# Refining a nanobody against a secreted Cytophagales protein

The target is a secreted protein from a bacterium of the order Cytophagales, and the sequence used here may be just one domain of it. The binder is a nanobody, a single antibody domain with three variable loops, CDR1, CDR2 and CDR3.

Target sequence: MMHPLVILYVWLLGAVPAPEAAPLPAARDICQLKGSVYVTDNPQEAHFRVYIEEYESSAKLLVYSEENRLFADQPGLWHFTDKPAFANFKIYLAESRAFADFTIAYTDVASFAGCR

Starting nanobody: QVQLVESGGGSVQAGGSLRLSCAASGQPSSLLNRGWFRQAPGKEREGVAALKVLNGSTYYADSVKGRFTVSLDNAKNTVYLQMNSLKPEDTALYYCAASRKYSDDPLEEDANYYWGQGTQVTVSA

Co-folded model of the target and the binder:
């Protein structure tokens, strides 16, 4: 008869975690986020859960939307894409701050983009 | 959750004008695309006019260019469709639509769009 701990050990070794495109960063690493972003409807697919504030003053990170992927090359410059395979990271739009990993607001001034 | 409520539909003679309104609630700051679709009897729903919220870029179906104008009032979270020089072929049920997701072509229908109930526009000859 197999020992209960052996059964549990085999089960844990046999479980393959869902692939992640990148490790989830520490809170300060979110301040370096840039590049192409995909908005998913599935929180399990997202690298980050994000709450969108109504005011820039309330948000941790100000995001400027770049139309050209090549210009999303500085922190807070995000190129939104509808093609998840081309995204550098994925976000889920949280319904509340409590469910979110961090908060953002959109800015129309690129030099304002980034963490506050 | 996002909810959309249209108003402003009605009947008008050809050459006339109407203004449709679409008020958004339930986290409207998360919306990246806002627009209008229409469905005439016996036809598939088609994109009419849309805008990308973050940069204000506007997009129009060829059939309405120069006659229709889409705009956004951020303070009221309301999108408008100003319809001028209306023609009988503009007769349709007009739907307000919005998405929390980016789309390269906001006039293409996406399964992730939020929809209003629709408002009828009837243009008589």
């Amino acid at each position: 008869m197999m020992h209960p701990l052996v059964i549990l050990y085999v089960w844990l070794l046999g479980a393959v975690p869902a692939p992640e495109a990148a490790p989830l960063p520490a809170a300060r690493d979110i301040c370096q986020l840039k590049g192409s972003v995909y908005v998913t409807d599935n929180p399990q697919e997202a690298h980050f859960r994000v709450y969108i504030e109504e005011y820039e003053s309330s948000a941790k990170l100000l995001v400027y939307s770049e139309e050209n992927r090549l210009f999303a090359d500085q922190p807070g410059l995000w190129h939104f894409t509808d093609k998840p395979a081309f995204a550098n990271f994925k976000i889920y739009l949280a319904e509340s701050r409590a469910f979110a990993d961090f908060t953002i607001a959109y800015t129309d001034v690129a030099s304002f983009a980034g963490c506050r | 959750q996002v909810q959309l409520v249209e108003s402003g539909g009605g009947s008008v003679q050809a050459g006339g004008s109407l203004r449709l309104s679409c008020a958004a609630s339930g986290q409207p700051s998360s919306l990246l695309n806002r627009g209008w679709f229409r469905q005439a009897p016996g036809k598939e729903r088609e994109g009419v006019a849309a805008l990308k919220v973050l940069n204000g870029s506007t997009y129009y179906a060829d059939s309405v260019k120069g006659r229709f104008t889409v705009s956004l009032d951020n303070a009221k979270n309301t999108v408008y469709l100003q319809m001028n020089s209306l023609k009988p072929e503009d007769t349709a049920l007009y739907y307000c639509a919005a998405s929390r997701k980016y789309s390269d072509d906001p006039l293409e229908e996406d399964a992730n769009y939020y929809w209003g109930q629709g408002t009828q526009v009837t243009v008589s000859a």

The site on the target combines strand residues, including Y38, V39, Y51, I52, L93 and Y106, with loop residues, including S65, E67, F80, T81, D82, A94 and E95. It offers aromatic and aliphatic surfaces alongside several acidic side chains. Residues are numbered sequentially along each chain, without an antibody numbering scheme.

All structures and binding effects here are computed, not measured. Each round mutates the best design so far and is compared with it.

## Round 1: R100V

In the nanobody's CDR3, R100 lies against target L93 and hydrogen bonds to its backbone. The mutation substitutes a short, branched valine.

The calculation strongly disfavors the change, and the starting design stays. No reliable binding arrangement emerges, so the new contacts are unknown. Valine probably lacks the reach of arginine, and its side chain cannot donate a hydrogen bond.

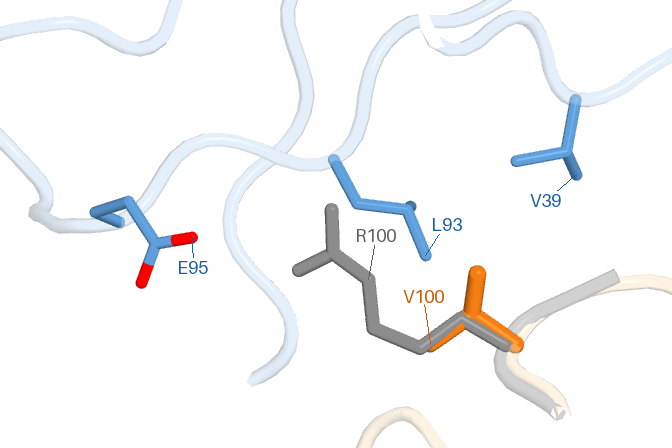
R100V laid onto the earlier design's pose near target V39, L93 and E95, with the old side chain gray, the new one orange and target residues blue. Here and below, any dashes link polar atoms that lie close in one sampled model; the description keeps to bonds found in a majority of the models.

## Round 2: Q27Y

Q27, in CDR1, makes a hydrogen bond to the backbone of target A94. Here it becomes tyrosine.

The variant ranks far higher and becomes the best design so far. Y27 rests against target Y51, A94 and E95 and hydrogen bonds to the backbone of I52 and A94. Nearby, binder S29 gains contact with target I52 and a hydrogen bond to its backbone, although binder L32 loses target F80. Tyrosine probably suits this patch because it adds a broad ring surface while still allowing hydrogen bonding.

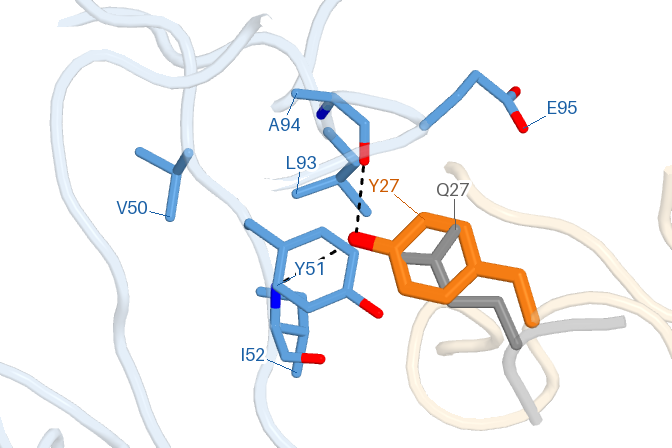
Q27Y beside target Y51, I52, A94 and E95.

## Round 3: L32I

With Y27 in place, L32 in CDR1 only grazes target V39 and Y106. Isoleucine has the same size but branches closer to the backbone.

The predicted effect is negative, so leucine stays. I32 sits against target Y106 and binder K101 gains contact with target V39, while binder D104 no longer rests against target D82. This exchange of contacts does not clearly explain the result.

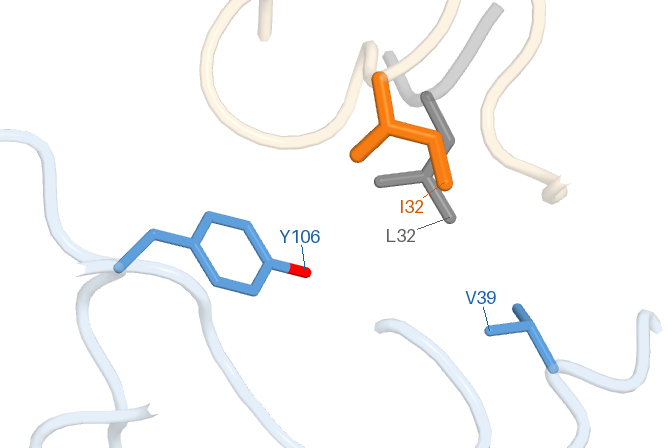
L32I with target V39 and Y106.

## Round 4: N55S, S57K and Y102F

In CDR2, N55 touches and hydrogen bonds to target E67, which binder S57 just brushes. In CDR3, Y102 lies across target F80, T81 and D82. The mutations shorten the first, make the second positive and remove the hydroxyl from the third.

Together they are favored by the calculation, and all three are carried forward. S55 and F102 keep their predecessors' contacts, and K57 remains at the edge of E67. The new feature is a salt bridge from binder K52, itself unchanged, to target E67. A smaller residue at 55 may give K52 room, but no single mutation can be credited.

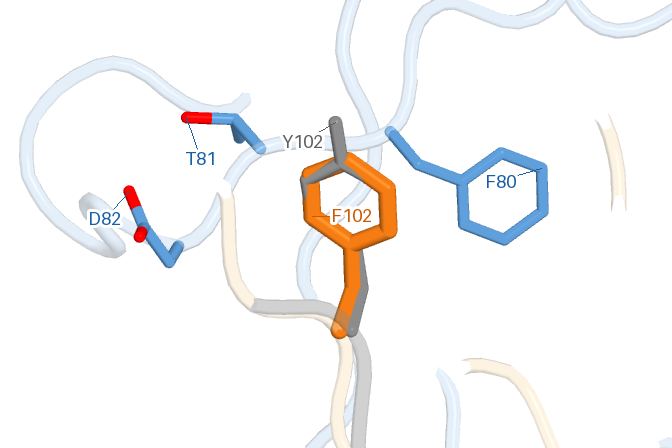
Y102F against target F80, T81 and D82.

## Round 5: K101M, F102R and S103N

These mutations alter consecutive CDR3 residues. K101 hydrogen bonds to target Y38, F102 covers target F80, T81 and D82, and S103 lightly touches D82.

This combination ranks far lower and is discarded. The prediction finds no dependable placement for the nanobody. Losing the lysine's hydrogen bond or putting a charge in place of the ring beside target F80 could each be costly, but their effects cannot be separated.

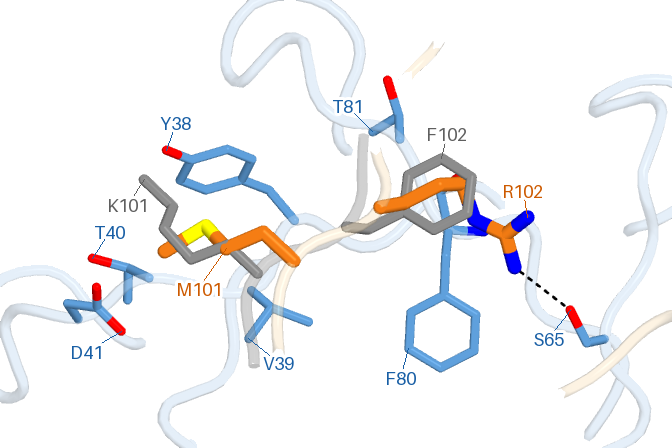
F102R and K101M near target Y38, V39, D41, F80 and T81.

## Round 6: L32I

The isoleucine mutation returns in a different background. In the design from round 4, binder L32 sits against target V39 and F80.

This time the predicted effect is strongly negative, and L32 remains. I32 contacts target Y106 instead. The salt bridge between binder K52 and target E67 disappears, while one forms between binder D104 and target K83. Both isoleucine variants settle against Y106, which suggests that branching position matters here even when size is unchanged.

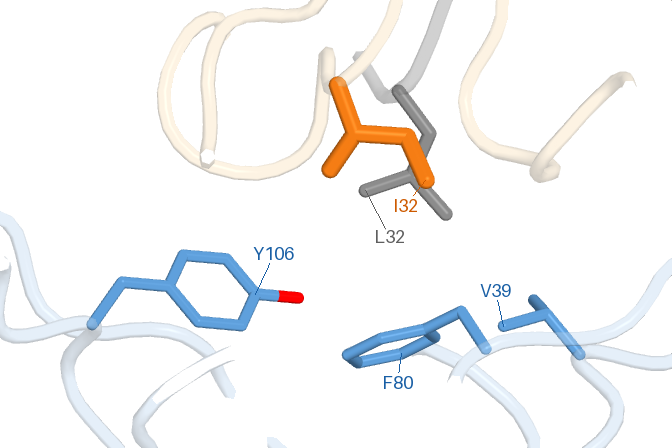
L32I among target V39, F80 and Y106.

## Round 7: S103E

S103 in CDR3 has only marginal contact with target D82. Glutamate makes this side chain longer and negatively charged.

The mutation is expected to hurt considerably and is not kept. E103 places its charge close to that of D82, so repulsion is the likely cause. Farther away, binder S29 loses its hydrogen bond to target I52 and binder K52 loses its salt bridge to target E67. Even a peripheral residue can apparently disturb the wider interface.

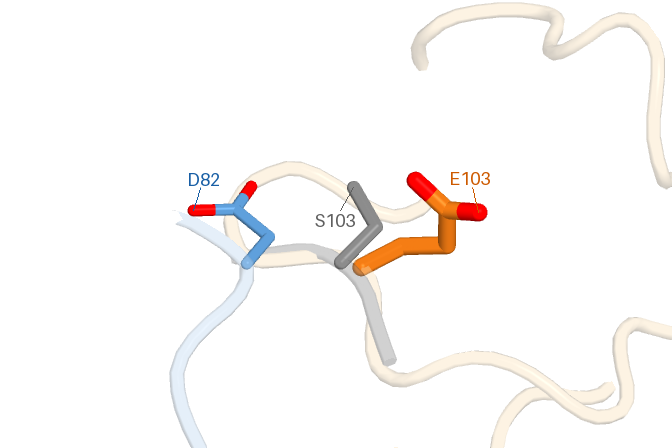
S103E next to target D82.

## Round 8: Y27Q, S55T and F102Y

Binder Y27 contacts target Y51, I52, A94 and E95, with hydrogen bonds to the backbone. Binder S55 hydrogen bonds to target E67, and F102 spans target F80, T81 and D82. Positions 27 and 102 return to their starting residues, while 55 gains a methyl group.

The set is heavily disfavored by the calculation, leaving the round 4 design in place. Q27 only skims its neighbors, T55 touches E67 without a hydrogen bond, and Y102 retains only F80. Salt bridges from binder K52 to target E67 and binder R100 to target E95 vanish, though binder D104 pairs with target K83. Contacts thin out in all three loops, so the blame cannot be assigned to one mutation.

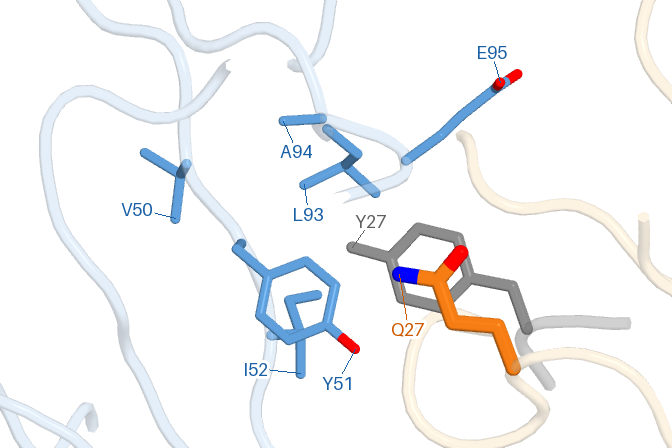
Y27Q near target Y51, I52, A94 and E95.

## Round 9: R100N

Binder R100 now has a salt bridge to target E95 as well as its contact and backbone hydrogen bond with L93. Asparagine is polar, but shorter and neutral.

The variant ranks much lower, and arginine stays. N100 scarcely reaches target V39 and L93. The K52 salt bridge to target E67 is lost too, while binder D104 again pairs with target K83. Taken with R100V, this suggests that the position needs arginine's length and charged, hydrogen-bonding tip.

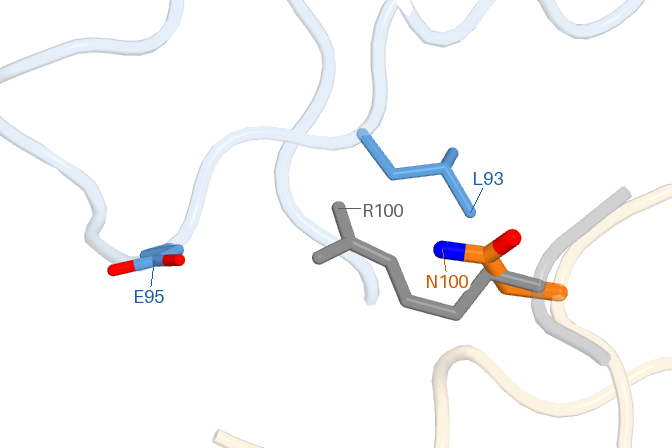
R100N with target L93 and E95.

## Round 10: L54Y

L54 in CDR2 nestles against target S65, F80 and Y106. Tyrosine brings a larger, aromatic side chain to this spot.

The predicted effect is large and negative, so the mutation is dropped. Y54 touches the same target residues, while binder S55 loses its close contact with target E67. The ring may displace the loop without finding new partners, though the contacts say little about why the penalty is so large.

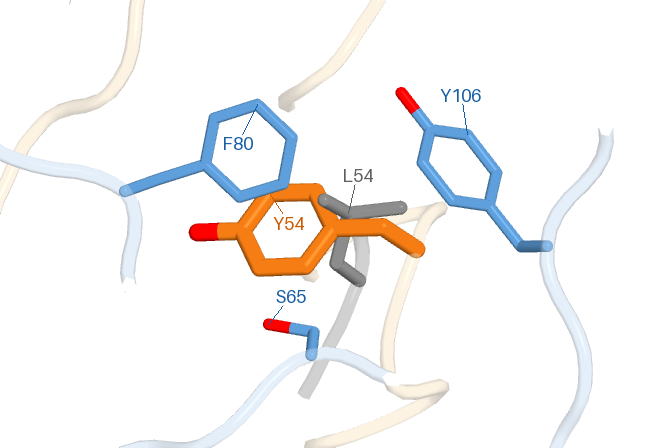
L54Y against target S65, F80 and Y106.

## Round 11: Y27Q

This time position 27 alone returns to glutamine. The tyrosine it replaces contacts target Y51, I52, A94 and E95 and hydrogen bonds to the backbone of I52 and A94.

The calculation disfavors the reversal by a wide margin, and Y27 stays. Q27 makes only glancing contact with Y51 and E95. Binder S29 loses its hydrogen bond to target I52, although L32 gains target Y106. This mirrors round 2 and suggests that the ring also helps position neighboring CDR1 residues.

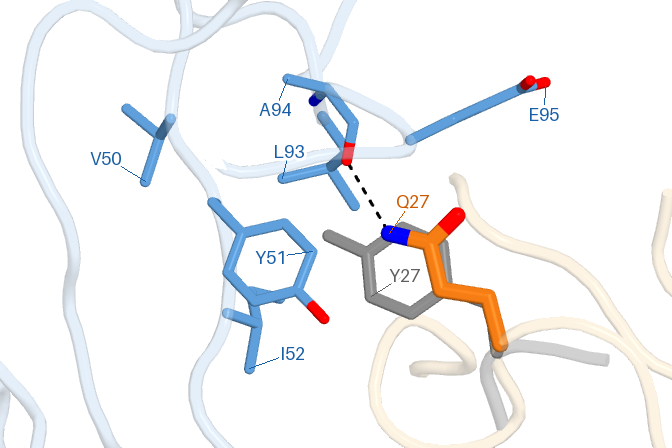
Y27Q on its own, beside target Y51, I52, A94 and E95.

## Round 12: Y27D, S55E and F102L

Aspartate replaces binder Y27 at the target patch around Y51 and E95. Glutamate replaces S55, a hydrogen-bond partner of target E67, and leucine replaces F102 over target F80, T81 and D82.

The design ranks far lower and is set aside, with no trustworthy complex predicted. Two rings are gone, and both new acids would lie near target glutamates. Repulsion and lost surface are plausible causes, but their shares are unknown.

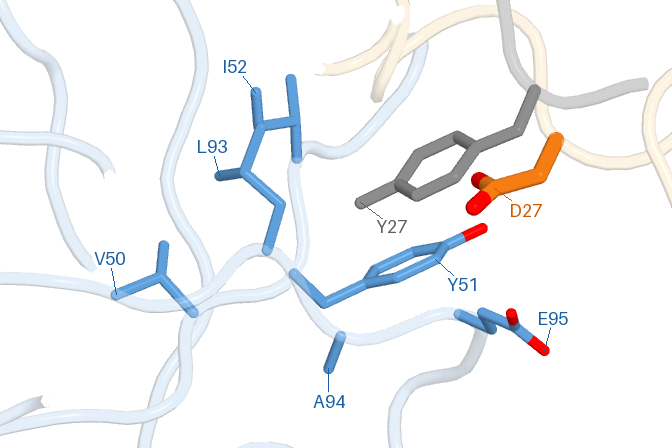
Y27D near target Y51, I52, A94 and E95.

## Round 13: L54P

Binder L54, which contacts target S65, F80 and Y106, now becomes proline. Its compact ring restricts the backbone.

The mutation is expected to help, and this becomes the best design so far. P54 keeps F80 and Y106 but gives up S65. Binder K57 now rests against target E67, and binder L32 reaches target L93. Given the result with tyrosine, a compact nonpolar residue seems to fit best, and proline may also hold CDR2 in a suitable shape.

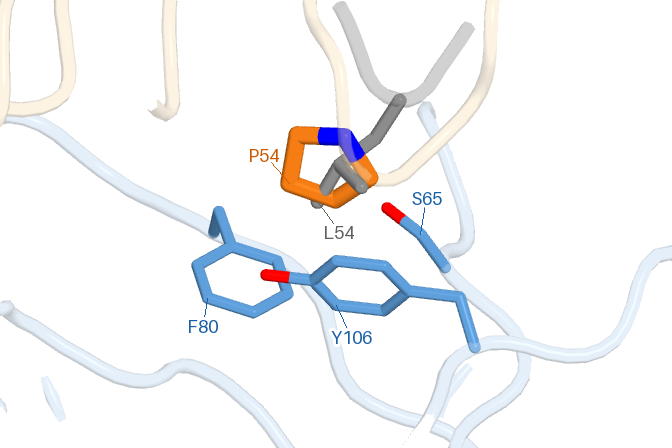
L54P with target S65, F80 and Y106.

## Round 14: Y27Q, P54L and K57S

All three positions revert to their starting residues. Beforehand, binder Y27 contacts target Y51 and E95 and hydrogen bonds to the A94 backbone, P54 meets target F80 and Y106, and K57 lies along target E67.

The predicted effect is strongly negative, and none of the reversals is kept. Q27 touches E95 and hydrogen bonds to the backbone of A94 and E95, but loses Y51. L54 regains S65, S57 hardly reaches E67, and binder L32 loses target L93. The outcome agrees with earlier single mutations at 27 and 54, but leaves the value of K57 unresolved.

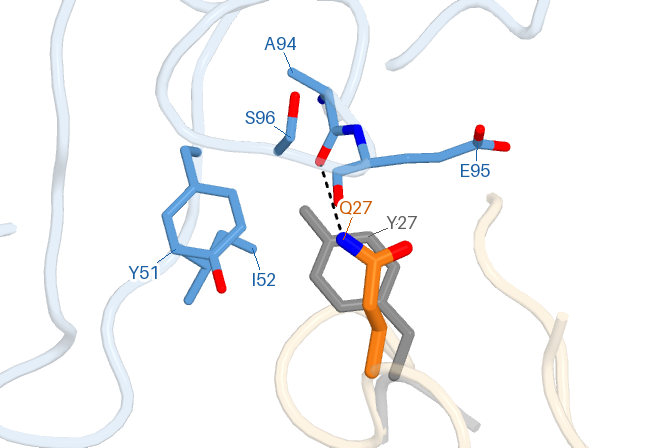
Y27Q among target Y51, I52, A94, E95 and S96.

## Round 15: L32A

Binder L32 now sits against target V39 and L93. Alanine trims it to a methyl group.

The variant ranks much lower and is not adopted. A32 has no persistent contact with the target. Binder P54 shifts from target F80 to S65, and F102 loses target T81. Binder R100 gains contact with target L93 and D104 pairs with target K83, but these gains do not compensate. Leucine probably fills a nonpolar space that alanine leaves open.

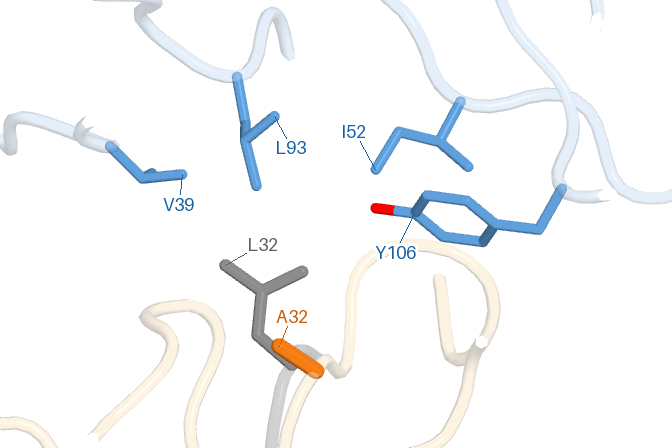
L32A near target V39, I52, L93 and Y106.

## The resulting design

The best design overall comes from round 13 and carries Q27Y, L54P, N55S, S57K and Y102F. It ranks far higher than the start, and its interface is predicted with confidence.

Final nanobody: QVQLVESGGGSVQAGGSLRLSCAASGYPSSLLNRGWFRQAPGKEREGVAALKVPSGKTYYADSVKGRFTVSLDNAKNTVYLQMNSLKPEDTALYYCAASRKFSDDPLEEDANYYWGQGTQVTVSA

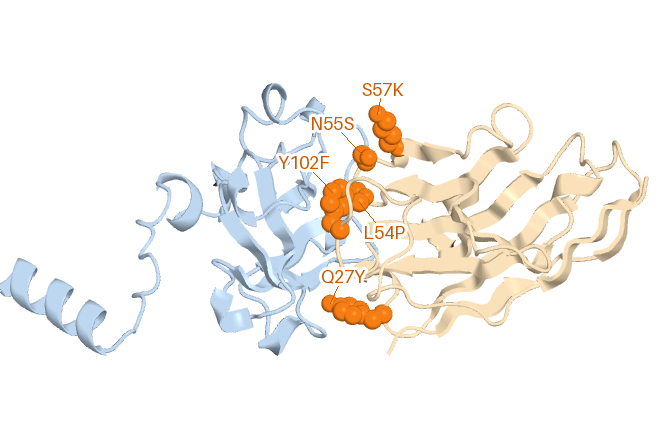
The final complex, with the target pale blue, the binder pale orange and side chains that differ from the start shown as orange spheres.

## What this target wants from a binder

In CDR1, the predictions favor tyrosine at 27, covering target Y51 and E95 and hydrogen bonding to the A94 backbone, with S29 alongside to engage target I52. At 32 they favor leucine, against target V39 and L93, over isoleucine or alanine.

In CDR2, they favor compact proline at 54 against target F80 and Y106. Binder K52, S55 and K57 surround target E67 with positive and hydrogen-bonding groups, although their individual contributions are untested.

In CDR3, they favor arginine at 100, reaching the backbone of target L93. The higher-ranking designs also keep an aromatic ring at 102 over target F80 and T81, and in the final design D104 makes a backbone hydrogen bond with target D82.

The predictions argue against glutamine at 27, a short side chain at 100, a bulky ring at 54 and an added acid at 103 beside target D82. Acids at 27 and 55 are also suspect, though tested only in combination. Finally, a new contact alone is weak evidence of progress: the salt bridge from binder D104 to target K83 reappears in several variants that rank far lower.